Engineer: The target is chorismate mutase from Maribellus sediminis: MMNLKNPNQCNSLEELRVEIDKIDHQIIRLFAERLKYVEAVVGFKNDEEGVIAAERKDFVIRQRGEWAQESGLDPITIKQMYTVLINRNIQHELELLNNKIKQTGTESK

The starting nanobody, numbered sequentially along its chain, is: QVQLQESGGGLVQAGGSLRLSCAASGSIEGVTLMTWYRQAPGKQREWVATMVSDGWIVYASSVEGRFTLSRDNAKNTVYLQMNSLKPEDTAVYYCNLKQNGVRYWGQGTQVTVSS

This is the structural model for those sequences.
Amino acid sequence: MMNLKNPNQCNSLEELRVEIDKIDHQIIRLFAERLKYVEAVVGFKNDEEGVIAAERKDFVIRQRGEWAQESGLDPITIKQMYTVLINRNIQHELELLNNKIKQTGTESK
Amino acid sequence: QVQLQESGGGLVQAGGSLRLSCAASGSIEGVTLMTWYRQAPGKQREWVATMVSDGWIVYASSVEGRFTLSRDNAKNTVYLQMNSLKPEDTAVYYCNLKQNGVRYWGQGTQVTVSS
Repeated sequence: MMNLKNPNQCNSLEELRVEIDKIDHQIIRLFAERLKYVEAVVGFKNDEEGVIAAERKDFVIRQRGEWAQESGLDPITIKQMYTVLINRNIQHELELLNNKIKQTGTESK
Repeated sequence: QVQLQESGGGLVQAGGSLRLSCAASGSIEGVTLMTWYRQAPGKQREWVATMVSDGWIVYASSVEGRFTLSRDNAKNTVYLQMNSLKPEDTAVYYCNLKQNGVRYWGQGTQVTVSS
């Protein structure tokens, strides 16, 4: 729950920065929460193709651009942010996949 | 139908380098993924690196910065340049590719890194 002062009610640059900091803190908390679900996805994946999911990745990035436009944000900026995030998530998931294989002794040729 | 032939394995001292090749004998039209796996004796197969058709290349963290994946389209060959090799890199290295929904595997090439 954010308790924000309206931009029109801020009387200084410092007051605006305090509100922006509150927003950014919540954004980071939401990214952390999102990461839990990203990690859980690995339990449903059997190989690197499933984790990379190239068509799903392209779809998600495009859709986030559409959501950005609907919200009055720059779609290019949001798509770039999600591209970085998703690529790092996939690399993290691939590491989890390797650990899963090592621990369970599964995955034949 | 595609047949894959790995080569370039061998014995090397820790800190050394090897370049593995994976040559395809048939058409690779429609290849969506090119992947290297490795398997040490008595252990499970481990994912090493993948080249995606859009040009993105992703590496396991254990090899990132030391291994480089590349492709020569004229020769239908994928390369794995392995630098700063460690004893734990000792394994049979397998390439595979996925084409039209089907995975093709090579027979592997042995890499042995002595300490």

Analyst: All structures and binding effects here are computed predictions that experiments would have to confirm.

Engineer: What does D54N do in the binder's CDR2, where Asp54 has no steady target contact?

Analyst: Predicted affinity rises sharply, and this variant becomes the current lead. Asn54 only grazes target Ala54, but the binder shifts, gaining contacts with target Asp47 and Asn98 while losing another bond to Asn98 and some packing on Ile52. Shedding a negative charge may help against an acidic patch, though the local contact explains little.

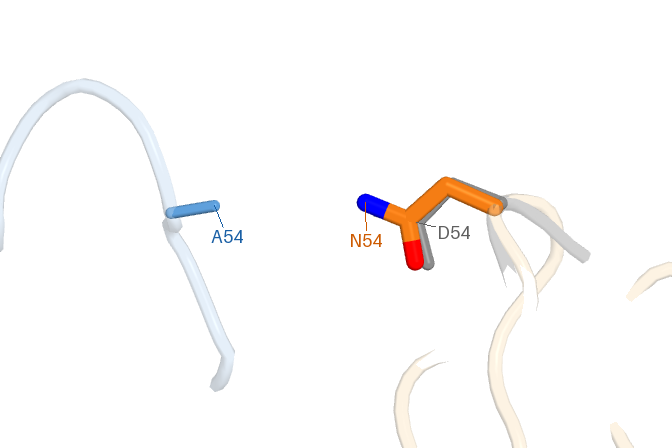
D54N is shown near target Ala54, with the old binder laid onto the new pose, the old side chain gray, the new one orange and the target blue. These views use one predicted model apiece and draw its polar contacts as dashes; the description keeps to bonds found in a majority of the models.

Engineer: Binder Thr35, in CDR1, hydrogen-bonds to target Glu48. What about T35K?

Analyst: Predicted affinity falls steeply, and no reliable binding pose emerges. Lysine could pair with glutamate in principle, but it is probably too long for this spot.

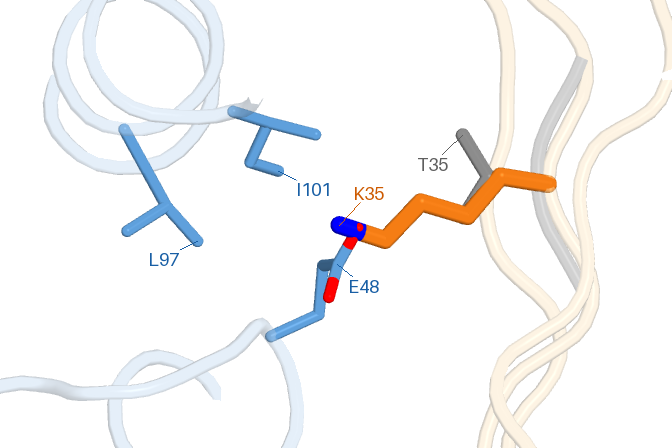
T35K is laid onto the earlier pose beside target Glu48, Leu97 and Ile101.

Engineer: And T35A, replacing that same partner of Glu48 with something small?

Analyst: Again there is a large fall in predicted affinity. Ala35 makes no lasting contact and the pose shifts. Both mutations suggest that target Glu48 favors a short hydrogen-bond donor here.

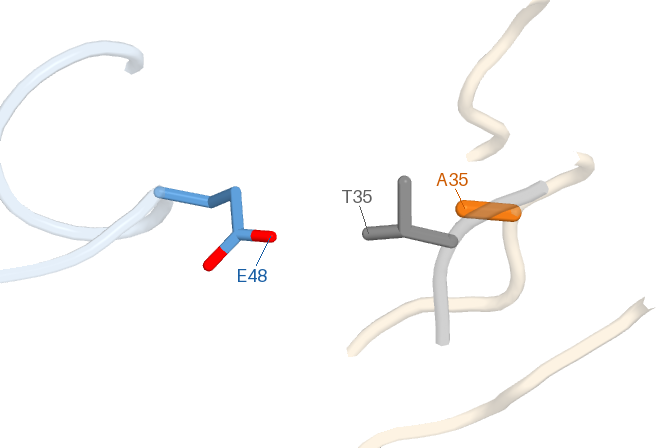
T35A is shown with target Glu48.

Engineer: In CDR3, Lys98 forms a salt bridge with target Asp47. How does K98Y fare?

Analyst: It sends predicted affinity far down, leaving no convincing pose. Tyrosine is neutral and bulky, so the lost charge pairing, poor fit or both may be responsible.

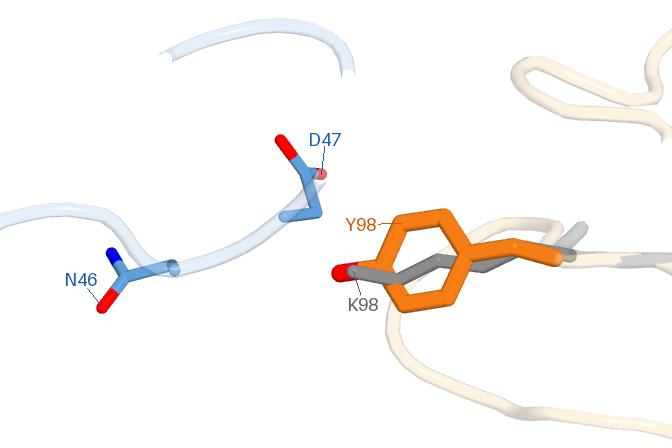
K98Y is overlaid on the earlier pose near target Asn46 and Asp47.

Engineer: Ser53 in CDR2 hydrogen-bonds to target Glu49 through both backbone and side chain. What happens with S53Y?

Analyst: Predicted affinity falls sharply, and the binder cannot be placed with confidence. Tyrosine keeps a hydroxyl, but probably holds it too far out to stand in for serine's.

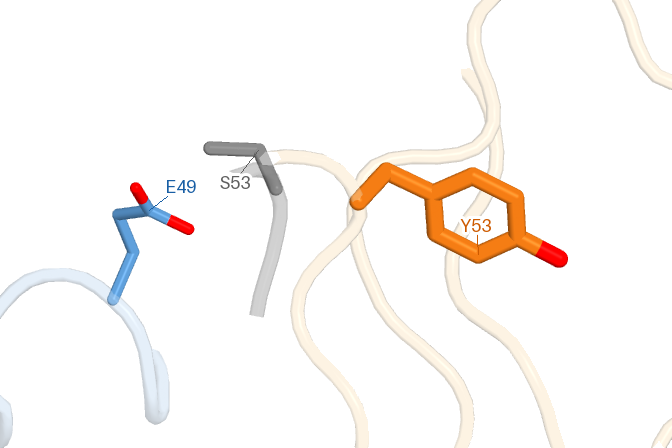
S53Y is laid onto the earlier pose next to target Glu49.

Engineer: Binder Asn54 just brushes target Ala54. What does N54V give?

Analyst: A large fall in predicted affinity. Val54 has no steady contact, and neighboring Ser53 loses its bonds to target Glu49. Valine is neutral too, so charge removal alone cannot explain asparagine's advantage; it may also support the loop's shape.

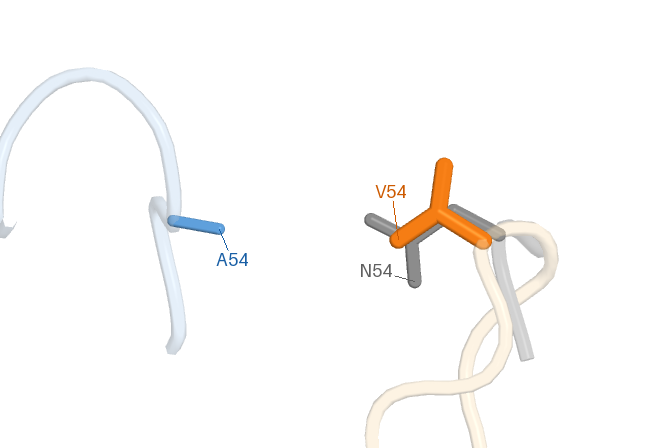
N54V appears with target Ala54.

Engineer: Trp56 in CDR2 rests against target Ala54. What about W56Q?

Analyst: Predicted affinity rises, so the current lead now carries D54N and W56Q. Gln56 lightly touches target Ile52, Ala54 and Lys57. A flexible polar side chain may suit this spot better than a large ring, although such faint contacts don't settle the reason.

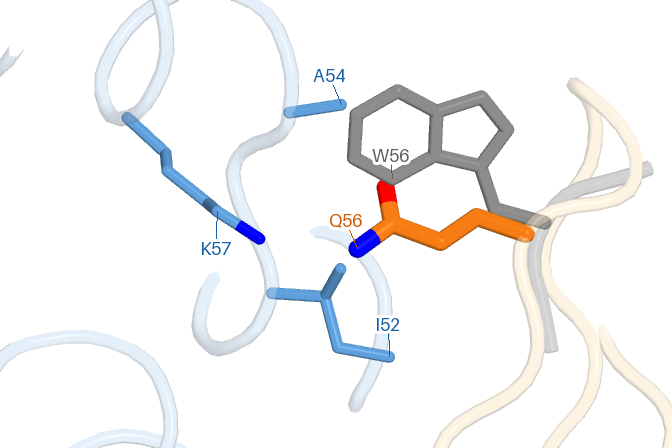
W56Q is shown among target Ile52, Ala54 and Lys57.

Engineer: Arg103 in CDR3 makes a salt bridge with target Glu48 and lies against Ile101. How does R103M compare?

Analyst: Predicted affinity falls a long way, with no dependable pose. Methionine is long enough to offer similar packing but cannot pair with glutamate, which points to a need for arginine's charged tip.

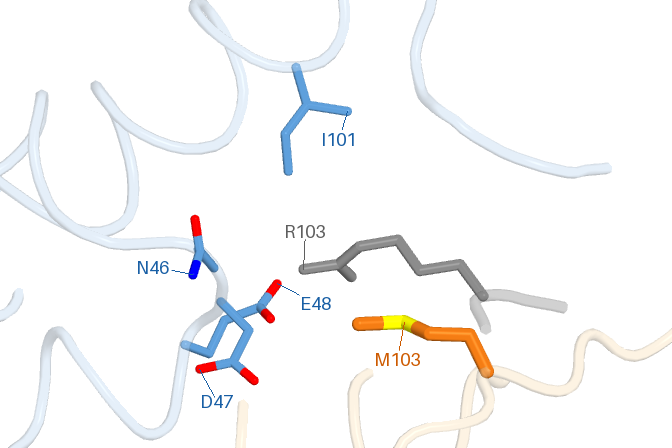
R103M is shown with target Asn46, Asp47, Glu48 and Ile101.

Engineer: Thr50 in CDR2 sits against target Glu48 and Ile52. What follows from T50V?

Analyst: Predicted affinity falls sharply. Val50 touches the same residues, yet binder Thr35 loses its hydrogen bond to target Glu48, and binder Arg45 its bonds to target Asn98. Swapping a hydroxyl for a methyl preserves shape but may make the glutamate's surroundings too nonpolar.

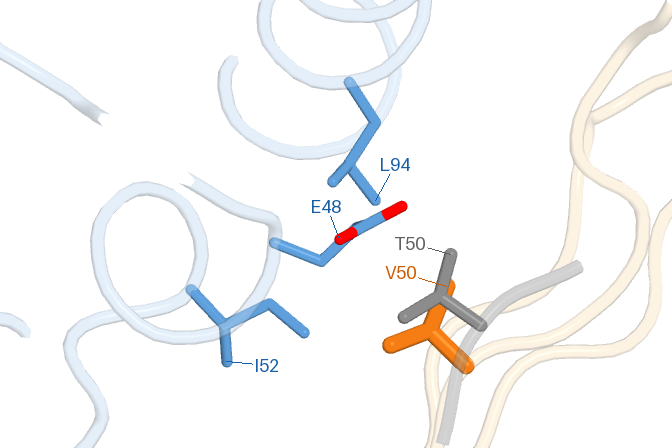
T50V appears beside target Glu48, Ile52 and Leu94.

Engineer: Binder Gln56 skims target Ile52, Ala54 and Lys57. What does Q56F do?

Analyst: It brings a steep fall in predicted affinity. Phe56 packs against target Ile52, Asn87 and Ile90, and the binder gains contacts with target Gln91 and Glu95 but loses some with Asp47 and Asn98. This resembles the starting arrangement with Trp56, so an aromatic ring may draw the binder into a less favorable fit.

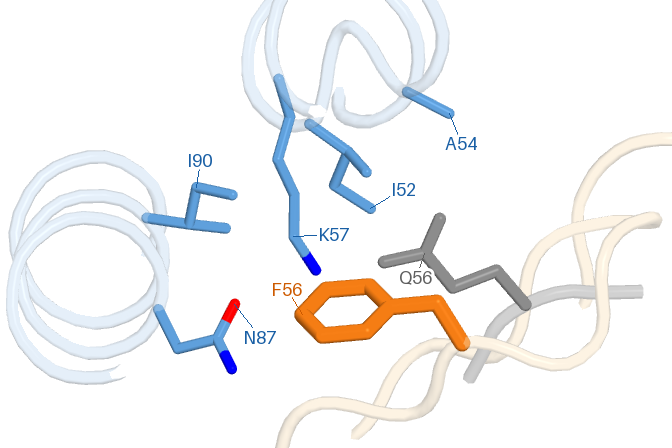
Q56F is shown with target Ile52, Ala54, Lys57, Asn87 and Ile90.

Engineer: Tyr59 in CDR2 hydrogen-bonds through its backbone to target Gln91. What about Y59M?

Analyst: Predicted affinity is essentially unchanged, and the current lead keeps tyrosine. Met59 makes the same backbone bond, which presumably depends little on the side chain.

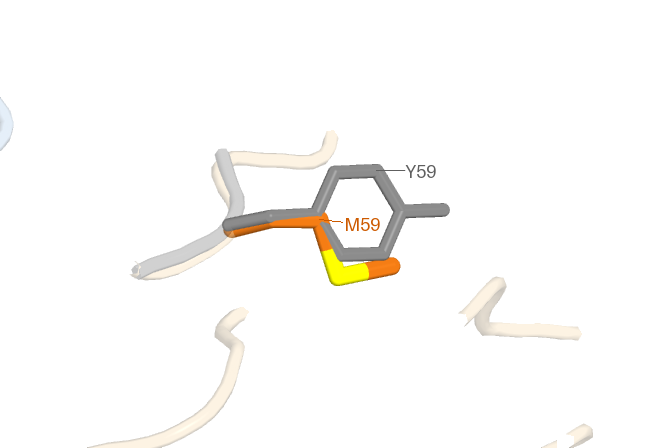
Y59M is shown with no target residue close enough to draw.

Engineer: What if S53P replaces the binder serine that bonds to target Glu49?

Analyst: Predicted affinity falls heavily. Pro53 still touches Glu49, but has neither a hydroxyl nor a backbone NH to donate, the likely cause. Farther away, contacts with target Gln103 and Ile101 are also lost.

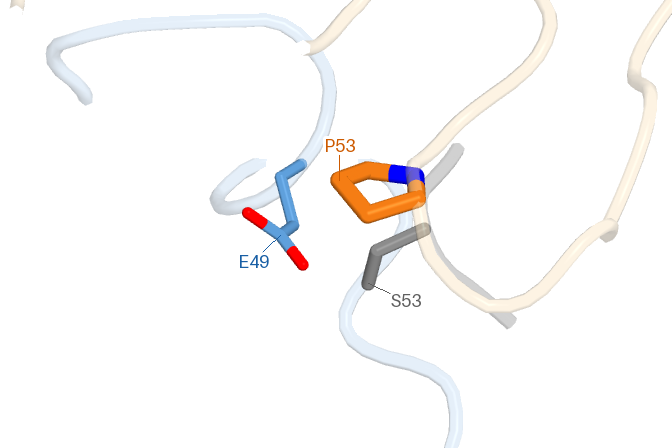
S53P appears next to target Glu49.

Engineer: Val52 in CDR2 nestles against target Glu49 and Ile52. How does V52Y turn out?

Analyst: The fall in predicted affinity is large, and no credible pose remains. A space that suits valine probably cannot hold a tyrosine ring.

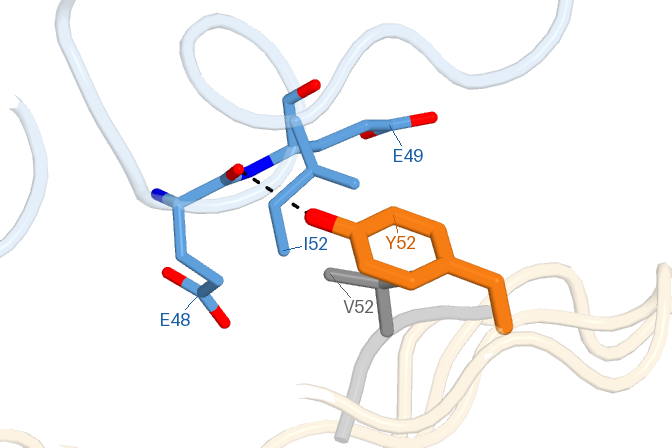
V52Y is shown with target Glu48, Glu49 and Ile52.

Engineer: Leu33 in CDR1 lies across target Asp47, Glu48 and Glu49. What is the effect of L33P?

Analyst: Predicted affinity falls. Pro33 reaches only Glu49, binder Ser53 loses its backbone bond to that residue, and binder Lys98 trades its salt bridge for a bond to the backbone of target Asn46. Proline may be too short or too rigid to cover this stretch.

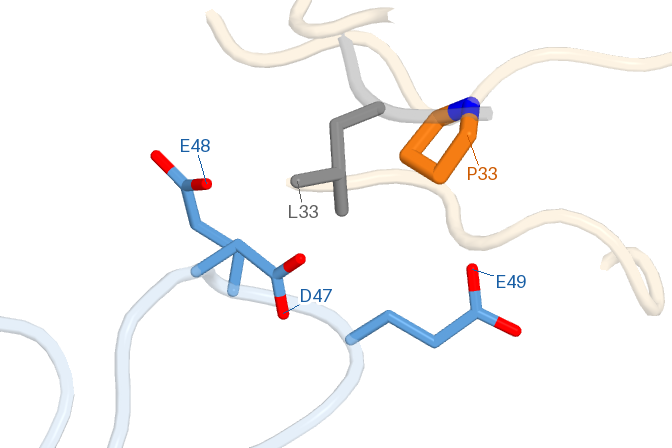
L33P is shown against target Asp47, Glu48 and Glu49.

Engineer: Back at binder Arg103, with its salt bridge to target Glu48 and contact with Ile101, what does R103N do?

Analyst: Predicted affinity falls sharply, without a trustworthy pose. Asparagine is polar, but apparently cannot substitute for arginine's charge and reach.

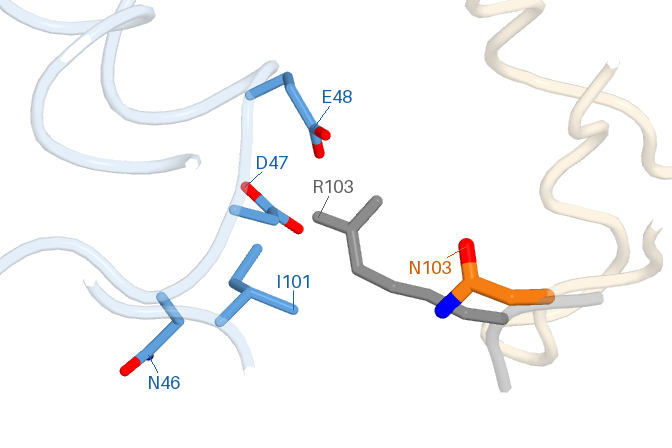
R103N appears with target Asn46, Asp47, Glu48 and Ile101.

Engineer: And R103G, which removes the side chain making those contacts?

Analyst: Here too predicted affinity falls far. Gly103 merely grazes target Glu107 and Ser108. Binder Lys98 switches from target Asp47 to Glu48, and binder Thr35 loses its bond to Glu48. It seems that each acid needs its own positive partner.

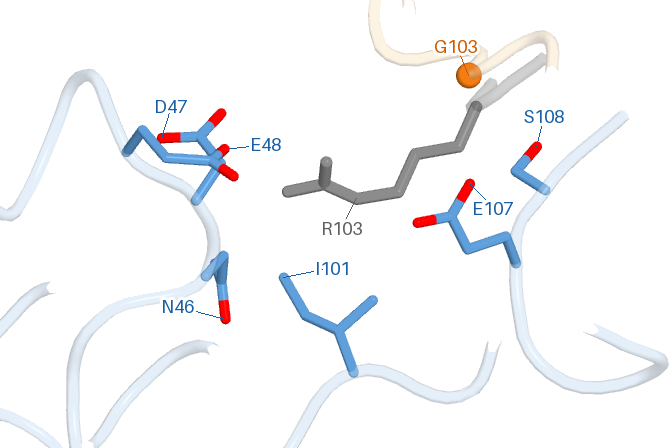
R103G is shown with target Asn46, Asp47, Glu48, Ile101, Glu107 and Ser108.

Engineer: What about L33I, at the binder leucine spanning target Asp47, Glu48 and Glu49?

Analyst: Predicted affinity rises, making this variant the current lead. Ile33 keeps those contacts, and binder Val52 now also meets target Glu48. Branching closer to the backbone may give a snugger fit while preserving the coverage that proline loses.

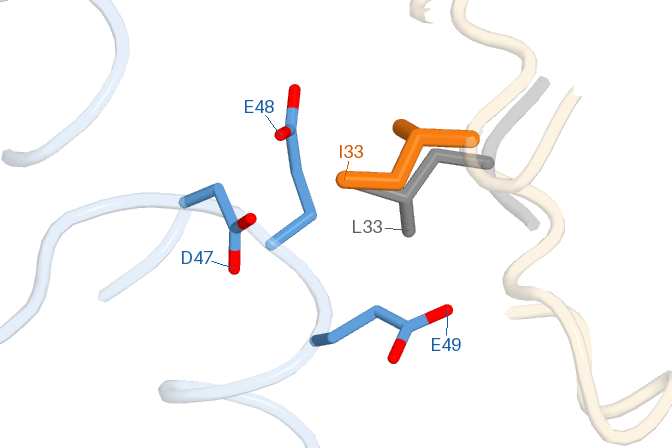
L33I appears against target Asp47, Glu48 and Glu49.

Engineer: Which design is best overall?

Analyst: The one combining L33I, D54N and W56Q, whose predicted affinity is far above the start's and whose interface is modelled with confidence: QVQLQESGGGLVQAGGSLRLSCAASGSIEGVTIMTWYRQAPGKQREWVATMVSNGQIVYASSVEGRFTLSRDNAKNTVYLQMNSLKPEDTAVYYCNLKQNGVRYWGQGTQVTVSS

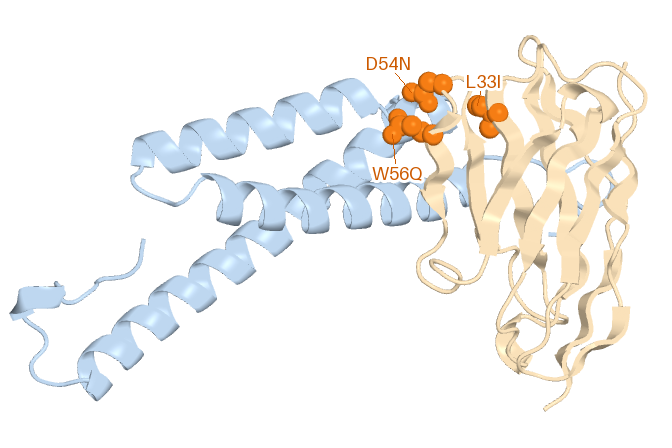
The whole final complex is shown with the target pale blue, the binder pale orange and the side chains from L33I, D54N and W56Q as orange spheres.

Engineer: So what does this target want from a binder?

Analyst: The predictions favor a close match to the target's acidic stretch. Asp47 and Glu48 take long, positive partners in binder Lys98 and Arg103, while Glu48 and Glu49 take short hydroxyl donors in binder Thr35 and Ser53. Around these, the binder does best with branched aliphatic Ile33 and Val52, and polar Thr50, Asn54 and Gln56.

The modelled interface also includes positions that no variant probes. Binder Tyr37 bonds to target Glu48, binder Trp47 and Val58 cover the target helix around Leu94, and binder Arg45 and Trp105 hold the target segment from Asn98 to Gln103. Binder position 59 bonds through its backbone and tolerates methionine.

On the binder, the predictions argue against neutralizing 98 or 103, dropping the hydroxyl at 35 or 50, placing aromatic rings at 52, 53 or 56, and using proline at 33 or 53 or valine at 54. They favor modest adjustments that preserve the charged and hydrogen-bonded network over added bulk.